The target is the ParE toxin of an archaeal parDE type II toxin-antitoxin system.

Target sequence: MASGDQKFEVFLSDDALAALNGLDKPLRERVKKRLEALAMLRPARTLKKHPDVWVLEIGDYRALYLINKVAKTRTVFFIGSHKG

Starting nanobody, numbered sequentially along the chain: DVQLVESGGGLVQPGGSLRLSCAYSGSSFSFMIVDWYRQAPGKERELVAGILFARDIPADSTNYADSVKGRFTISRDSAKNTVYLQMNSLKPEDTAVYYCNAVLYMGVNEDDYWGQGTQVTVSS

Backbone model:
């Protein structure tokens, strides 16, 4: 199993970064910690209609990201409340 | 609310080309997923092509049904709030009503929106 041995560089789009920085500090730090885990995390879920779009669940929030296996990057392009 | 308006359908001979447009209204979206579906008479609606794009990510994520790969291309022009479906090498089996569908986050729920459809007829 190779996914746990691979390290990816994690980037946030400008919009994802703005969303992260808009969170209250305790929540922002919790979300940041989960996003840092994307460097080593085994991807598990995609959007139903878009199997190239990956989902990280963070409590009531989710982060959407793309994986580039050649560049070894994971780019978070959306962070938002799953329930508002 | 978001409104979607398809255009560009019509009658074309086999081997011909058409470009469909899906114009969307609304603003303040950090990302958008727009899919093209089609439905022929007596058949279920099927996914043709989809595109995901975000305001500040340079590369779009696209996907295609196997039956259209190499012939159809989905693209967008966000300055015009429009997604395009370029359809080349059209075949009679491509005859259908084509619908665009947008998936957005609008508050607490992920909602999808549908256009009214545009007819594409490929006659032999």
């Amino acid at each position: 199993m190779a996914s746990g041995d691979q390290k990816f560089e994690v980037f946030l789009s400008d919009d994802a970064l703005a969303a992260l920085n808009g969170l209250d500090k305790p929540l922002r730090e919790r979300v940041k910690k989960r996003l840092e885990a994307l460097a080593m995390l085994r991807p598990a879920r995609t959007l139903k209609k878009h199997p190239d779009v990956w989902v990280l669940e963070i409590g009531d929030y989710r982060a959407l990201y793309l994986i580039n296996k050649v560049a070894k990057t994971r780019t978070v392009f959306f962070i938002g409340s799953h329930k508002g | 609310d978001v409104q979607l308006v398809e255009s560009g359908g019509g009658l074309v001979q086999p081997g011909g080309s058409l470009r469909l447009s899906c114009a969307y209204s609304g603003s303040s979206f950090s990302f958008m997923i727009v899919d093209w579906y089609r439905q022929a008479p007596g058949k279920e609606r099927e996914l043709v092509a989809g595109i995901l794009f975000a305001r500040d990510i340079p590369a779009d994520s696209t996907n295609y049904a196997d039956s259209v790969k190499g012939r159809f291309t989905i693209s967008r022009d966000s300055a015009k709030n429009t997604v395009y479906l370029q359809m080349n090498s059209l075949k009679p089996e491509d005859t259908a009503v084509y619908y665009c569908n947008a998936v957005l986050y609008m508050g607490v729920n992920e909602d999808d929106y549908w256009g009214q459809g545009t007819q594409v007829t490929v006659s032999s």

All structures and outcomes here are computed predictions, and none comes from a binding experiment.

The first round makes the edit S30I in the binder's CDR1, and the modelled interface improves. The starting design has no reliable placement on the target, whereas the edited one settles with Ile30 against the target's Asp15 and Phe78. A branched hydrocarbon can cover an aromatic ring far better than a small, polar serine, which plausibly helps anchor the loop. This design becomes the parent sequence, the base for further edits until another outranks it.

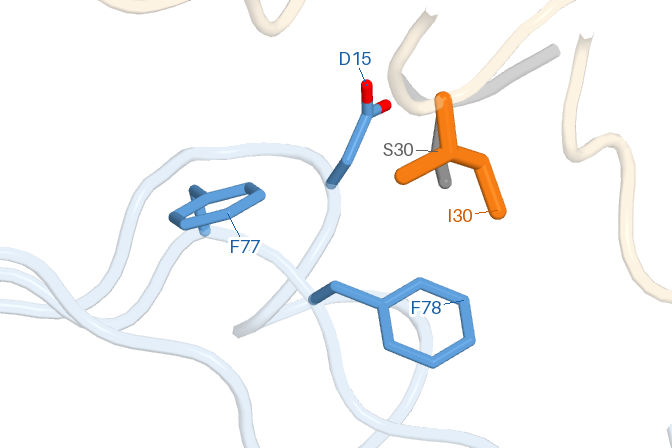
S30I is shown with target Asp15, Phe77 and Phe78, with the old side chain gray, the new one orange and the target's residues blue, as in every close-up. The close-ups each come from a single predicted structure, whose polar contacts are dashed; only those that persist from model to model count as bonds in the text.

Round 2 tries A54V in CDR2, and the ranking holds level. Valine rests on the target's Phe77 just as alanine does. Elsewhere, binder Asp35 trades its salt bridge with target Lys49 for a hydrogen bond to target His50, while binder Leu52 and Asp56 each give up some contact. The parent sequence keeps its alanine.

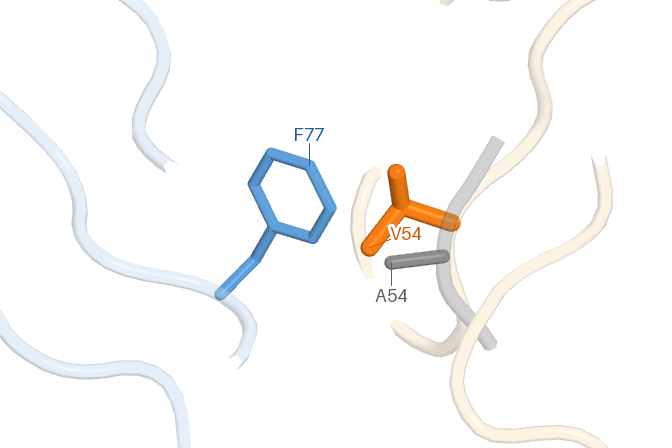
A54V is shown beside target Phe77.

With D56G, also in CDR2, round 3 ranks about the same. Binder Asp56 hydrogen-bonds to the target's Ser13 and to the backbone of Asp14 and Asp15, but it also brings a negative charge close to those acidic side chains. Glycine merely grazes Ser13. Lost hydrogen bonds and relieved repulsion may roughly cancel, and the edit is set aside.

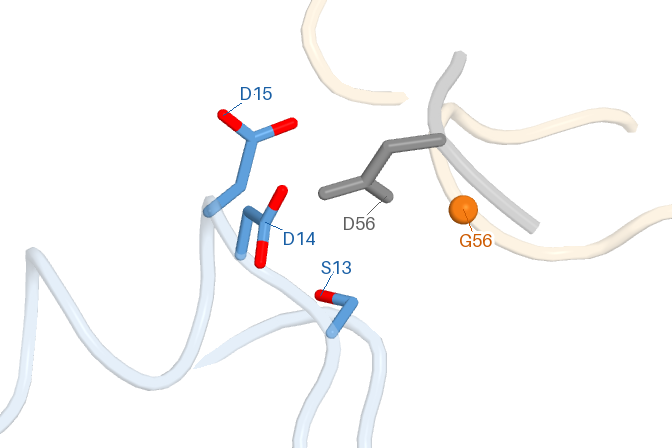
D56G is shown with target Ser13, Asp14 and Asp15.

Round 4 introduces D35Y in CDR1, and the design ranks lower. In the parent sequence, Asp35 pairs with the target's Lys49; with tyrosine, the model cannot place the binder reliably. Since that salt bridge disappears harmlessly in round 2, the bulk of the ring is a likelier cause than the lost pairing alone.

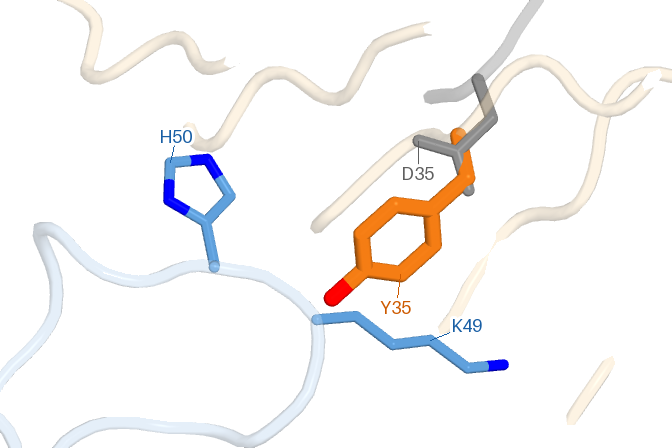
D35Y is shown near target Lys49 and His50.

In round 5 the same position receives D35F, and the modelled interface deteriorates. Again a residue that pairs with target Lys49 gives way to a ring, and the binding mode becomes uncertain. Phenylalanine lacks tyrosine's hydroxyl, so the shared aromatic bulk looks like the problem. Asp35 stays.

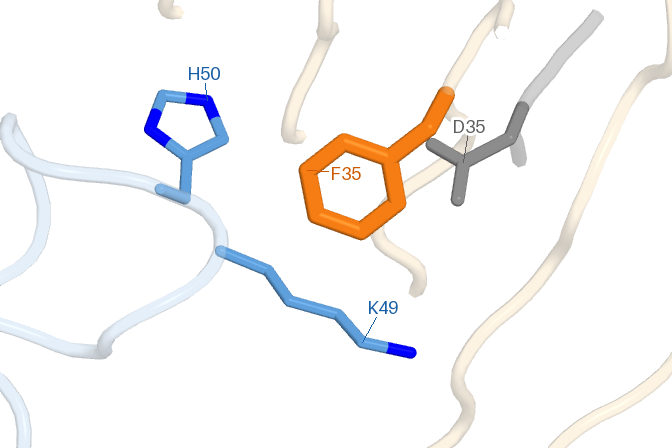
D35F is shown near target Lys49 and His50.

L52I, the CDR2 edit of round 6, ranks far lower. Binder Leu52 nestles among the target's His50, Val53 and Phe77, while the isoleucine variant finds no dependable arrangement. The two residues are equal in size and similarly hydrophobic, but isoleucine branches right beside the backbone. That shape may crowd its neighbours or distort the loop.

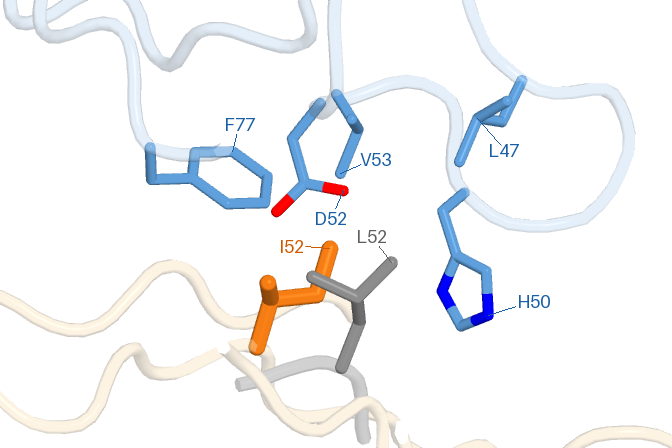
L52I is shown among target Leu47, His50, Asp52, Val53 and Phe77.

Round 7 makes F31Q in CDR1, and the modelled interface deteriorates. Binder Phe31 lies against a hydrophobic patch formed by the target's Leu64, Phe77 and Phe78. With glutamine, the docking is no longer trustworthy. A flexible, polar amide is probably a poor substitute for a broad, flat ring on this surface.

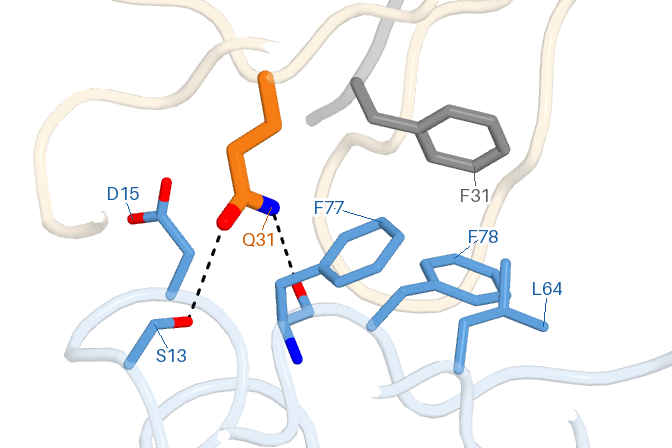
F31Q is shown with target Ser13, Asp15, Leu64, Phe77 and Phe78.

Round 8 combines A54V in CDR2 with G107S and V108P in CDR3, and the ranking is essentially unchanged. Val54 keeps the contact with target Phe77, and the CDR3 positions, previously without a stable partner, now brush target Arg62. The binder also shifts: its Asp35 turns from target Lys49 to His50, and its Leu52 and Asn63 lose contacts with that same target loop. None of these edits is kept.

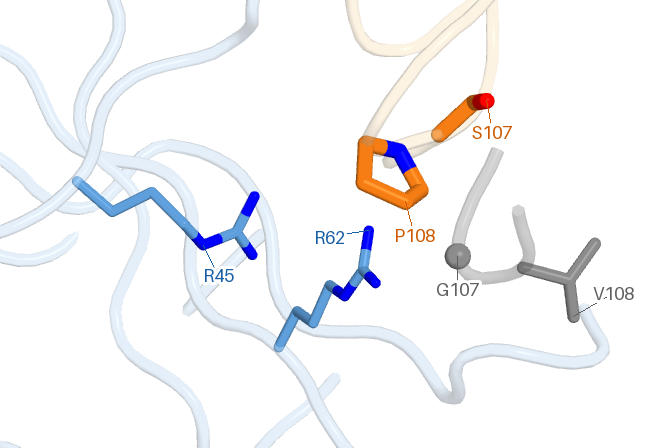
V108P and G107S are shown near target Arg45 and Arg62, with the old binder laid onto the new pose.

Round 9 tests L52R in CDR2, which ranks on a par with the parent sequence. Arginine abandons leucine's contacts with target His50, Val53 and Phe77, instead forming a salt bridge with target Asp52 and leaning on Leu66. The binder moves, and its Phe31 slides from target Leu64 and Phe78 toward Leu66. Arginine, like leucine, is unbranched beside the backbone, which may explain why it is tolerated where isoleucine is not. Leu52 remains.

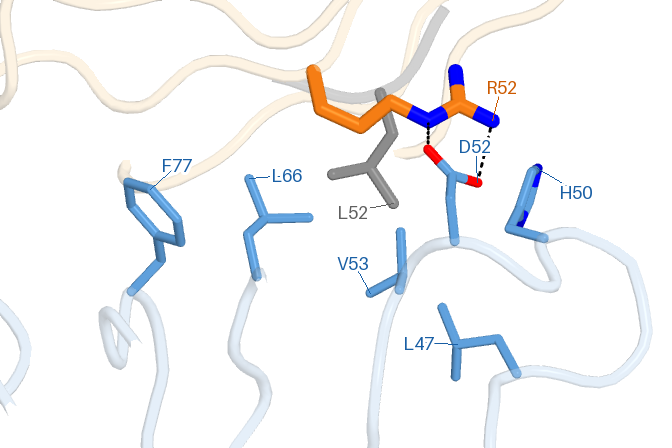
L52R is shown among target Leu47, His50, Asp52, Val53, Leu66 and Phe77.

G50F in CDR2 leaves the ranking where it was in round 10. Glycine scarcely reaches the target's His50, whereas phenylalanine presses against both His50 and Asp52. However, binder Asp35 and Tyr37 lose their polar contacts with target Lys49, and binder Leu52 leaves His50. The ring seems to exchange one set of interactions for another, and it is not adopted.

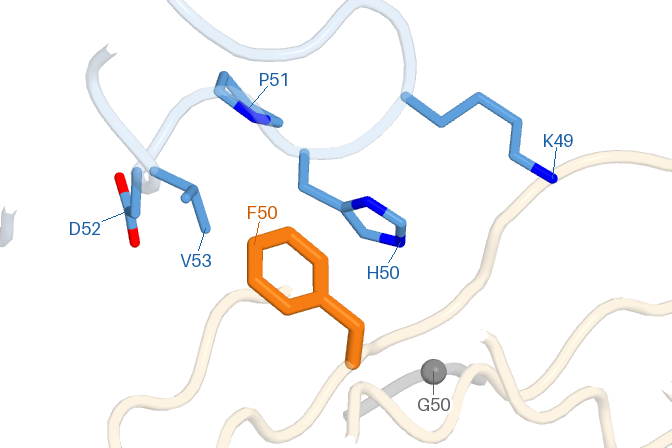
G50F is shown beside target Lys49, His50, Pro51, Asp52 and Val53.

After I51N, the next position in CDR2, the design of round 11 ranks lower. Ile51 makes only glancing contact with target His50, so contacts do little to explain why the placement becomes unreliable. In nanobodies this residue usually points into the fold, and a polar replacement may unsettle the base of the loop.

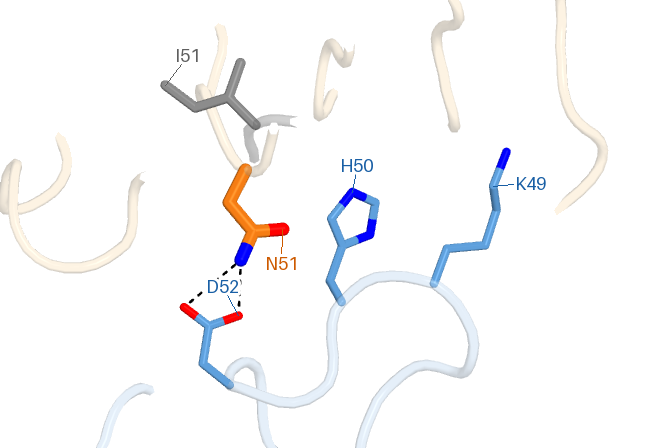
I51N is shown near target Lys49, His50 and Asp52.

Round 12 pairs F31L in CDR1 with R55L in CDR2, and the modelled interface deteriorates sharply. The first edit removes the ring from target Leu64, Phe77 and Phe78; the second removes a salt bridge with target Asp15. No convincing complex remains. Either loss could matter, and this round cannot separate them.

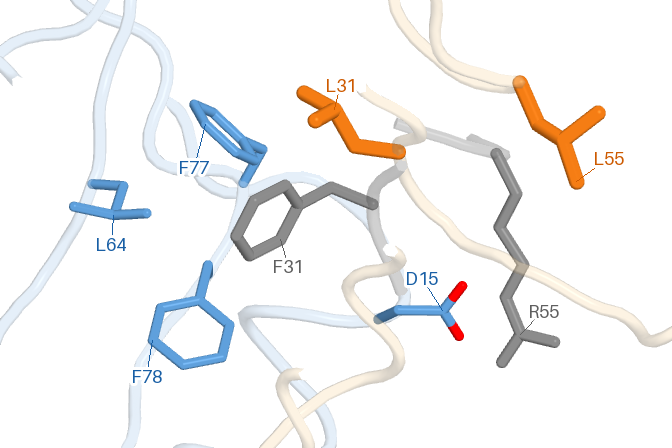
F31L and R55L are shown with target Asp15, Leu64, Phe77 and Phe78.

Round 13 brings together I30K in CDR1 and D56E in CDR2, and the result ranks lower. Lysine puts a charge where isoleucine covered target Phe78. Glutamate keeps the negative charge near target Asp14 and Asp15 but lengthens the side chain that hydrogen-bonds there. The model loses its grip on the binder's position, and either edit may be responsible.

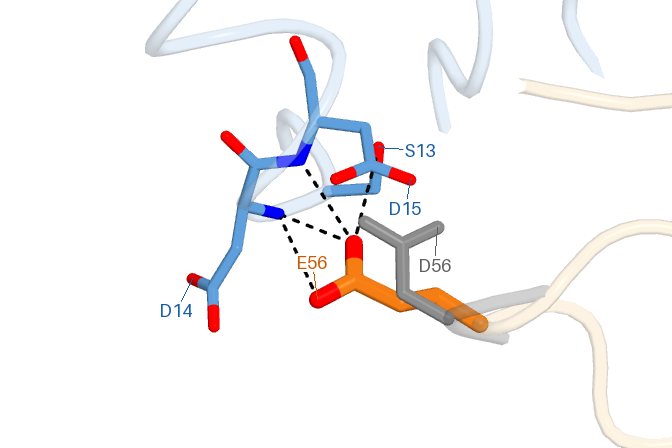
D56E is shown with target Ser13, Asp14 and Asp15.

In round 14, R55K and I57L in CDR2 accompany G107L in CDR3, and the modelled interface deteriorates. In the parent sequence, Arg55 pairs with target Asp15, Ile57 rests on target Ser13 and Phe77, and Gly107 has no lasting partner. The CDR2 edits preserve charge or hydrophobicity while altering shape, and the third adds bulk. The resulting placement is doubtful, with no single edit identifiable as the cause.

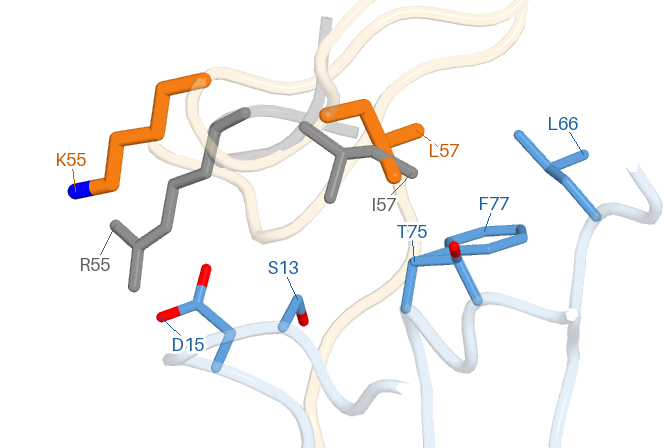
I57L and R55K are shown with target Ser13, Asp15, Leu66, Thr75 and Phe77.

Y105T in CDR3 makes no appreciable difference to the ranking in round 15. Threonine touches the target's Phe78 as tyrosine does, suggesting that this contact does not need a ring. The parent sequence retains Tyr105.

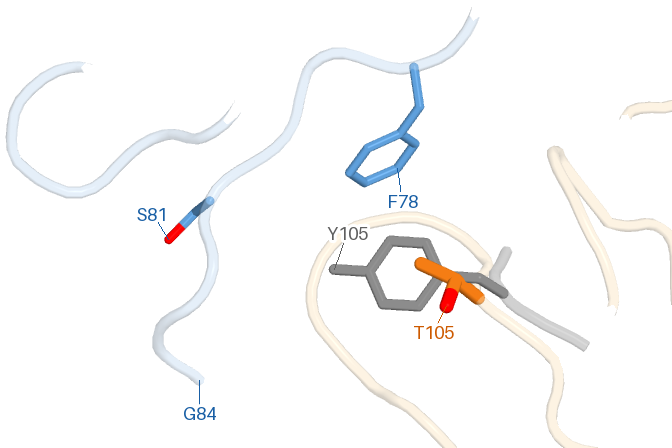
Y105T is shown near target Phe78, Ser81 and Gly84.

Round 16 changes the neighbouring CDR3 residue with M106T, and the design ranks higher. Neither methionine nor threonine touches the target consistently, so contacts do not explain the gain. An effect on the loop's own conformation is possible. Thr106 joins Ile30 in the parent sequence.

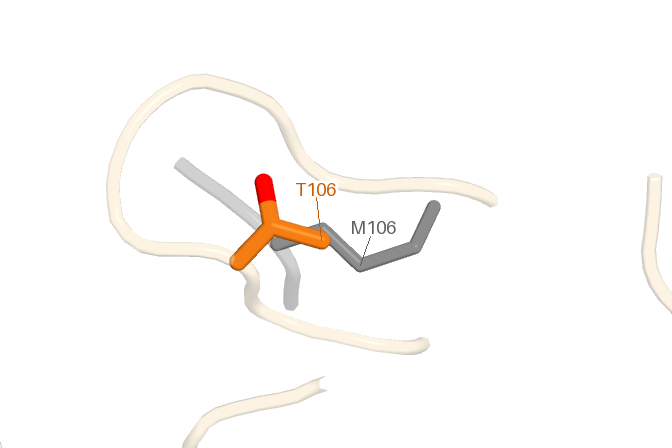
M106T is shown with no target residue close enough to be drawn.

Round 17 applies F31V in CDR1 and G50N in CDR2, and the design ranks far lower. Valine offers much less surface to target Leu64, Phe77 and Phe78, while asparagine adds a polar group near target His50. The binder has no credible placement. This fits the earlier losses of the ring at position 31, although G50N may contribute.

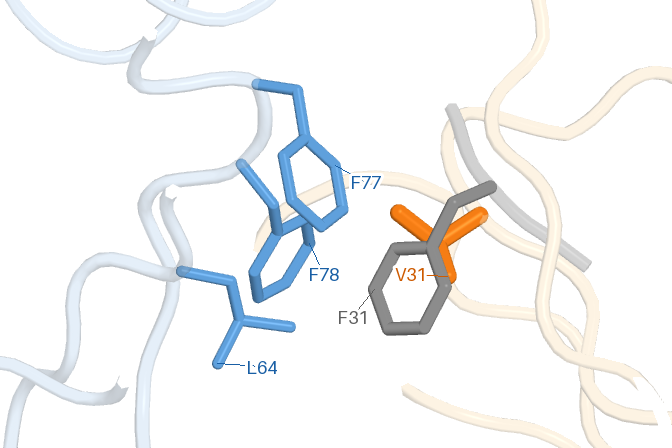
F31V is shown with target Leu64, Phe77 and Phe78.

With A54P in CDR2 and N109G and E110R in CDR3, the modelled interface improves in round 18. Pro54 maintains the contact with target Phe77 and may stiffen its loop. Gly109 just reaches target Gly84, where asparagine had no regular partner. Arg110 gives up glutamate's salt bridge with target Arg62 and finds no steady replacement. The contacts offer no clear explanation, and all three edits pass into the parent sequence as a group.

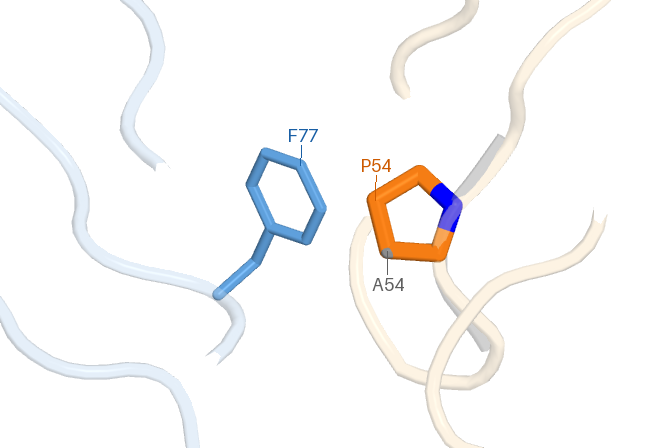
A54P is shown beside target Phe77.

Round 19 makes F31Y in CDR1 and A59Y in CDR2, and the design ranks higher. Tyr31 preserves the ring's packing against target Leu64, Phe77 and Phe78 and adds a hydrogen bond to target Arg62. Tyr59 lies against target Asp52 and Leu66 and hydrogen-bonds to Asp52, where alanine hardly reached Leu66. Binder Gly107 also gains a backbone-to-backbone hydrogen bond with target Ser81. Both tyrosines plausibly suit sites where hydrophobic surface borders a charged group, but their separate contributions are unknown. Both are kept.

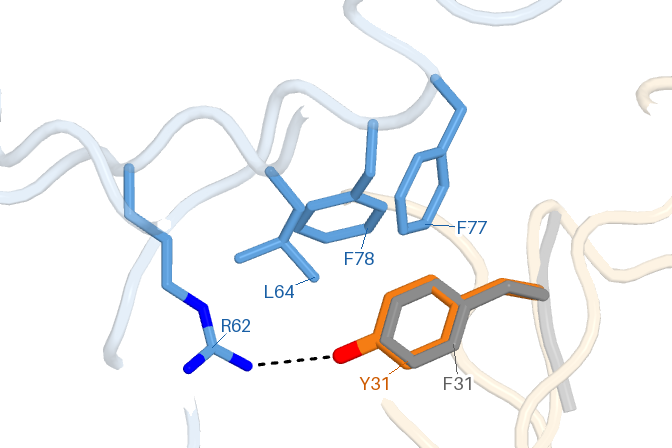
F31Y is shown with target Arg62, Leu64, Phe77 and Phe78.

This last design is the best overall, carrying S30I, F31Y, A54P, A59Y, M106T, N109G and E110R. It ranks far above the start, and its interface is predicted with confidence.

Final sequence: DVQLVESGGGLVQPGGSLRLSCAYSGSSFIYMIVDWYRQAPGKERELVAGILFPRDIPYDSTNYADSVKGRFTISRDSAKNTVYLQMNSLKPEDTAVYYCNAVLYTGVGRDDYWGQGTQVTVSS

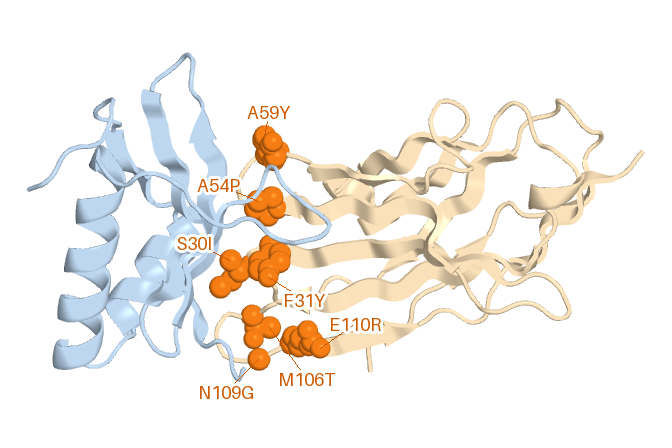
The final complex is shown with the target pale blue, the binder pale orange and the side chains that differ from the start as orange spheres.

For this target, the predictions favor covering the hydrophobic strand surface around Leu64, Phe77 and Phe78. The binder does so with isoleucine at 30, an aromatic ring at 31, leucine at 52 and a compact nonpolar residue at 54. Around that patch, the preferred design supplies polar partners: binder Tyr31 for target Arg62, Tyr59 for target Asp52, and Arg55 for target Asp15. Binder Asp56 hydrogen-bonds along target residues 13 to 15, though glycine does about as well. Framework residues Leu47, Ser61 and Asn63 of the binder meet the target loop carrying Lys49 and His50. CDR3 makes little direct contact beyond the Gly107 backbone, yet threonine is favored over methionine at 106.

The predictions argue against aromatic bulk at binder position 35, asparagine at 51, isoleucine at 52 and loss of the ring at 31. Replacing Arg55 or Ile57, or introducing Lys30 or Glu56, also calls for caution, although those changes rank lower only in combinations that leave the cause open.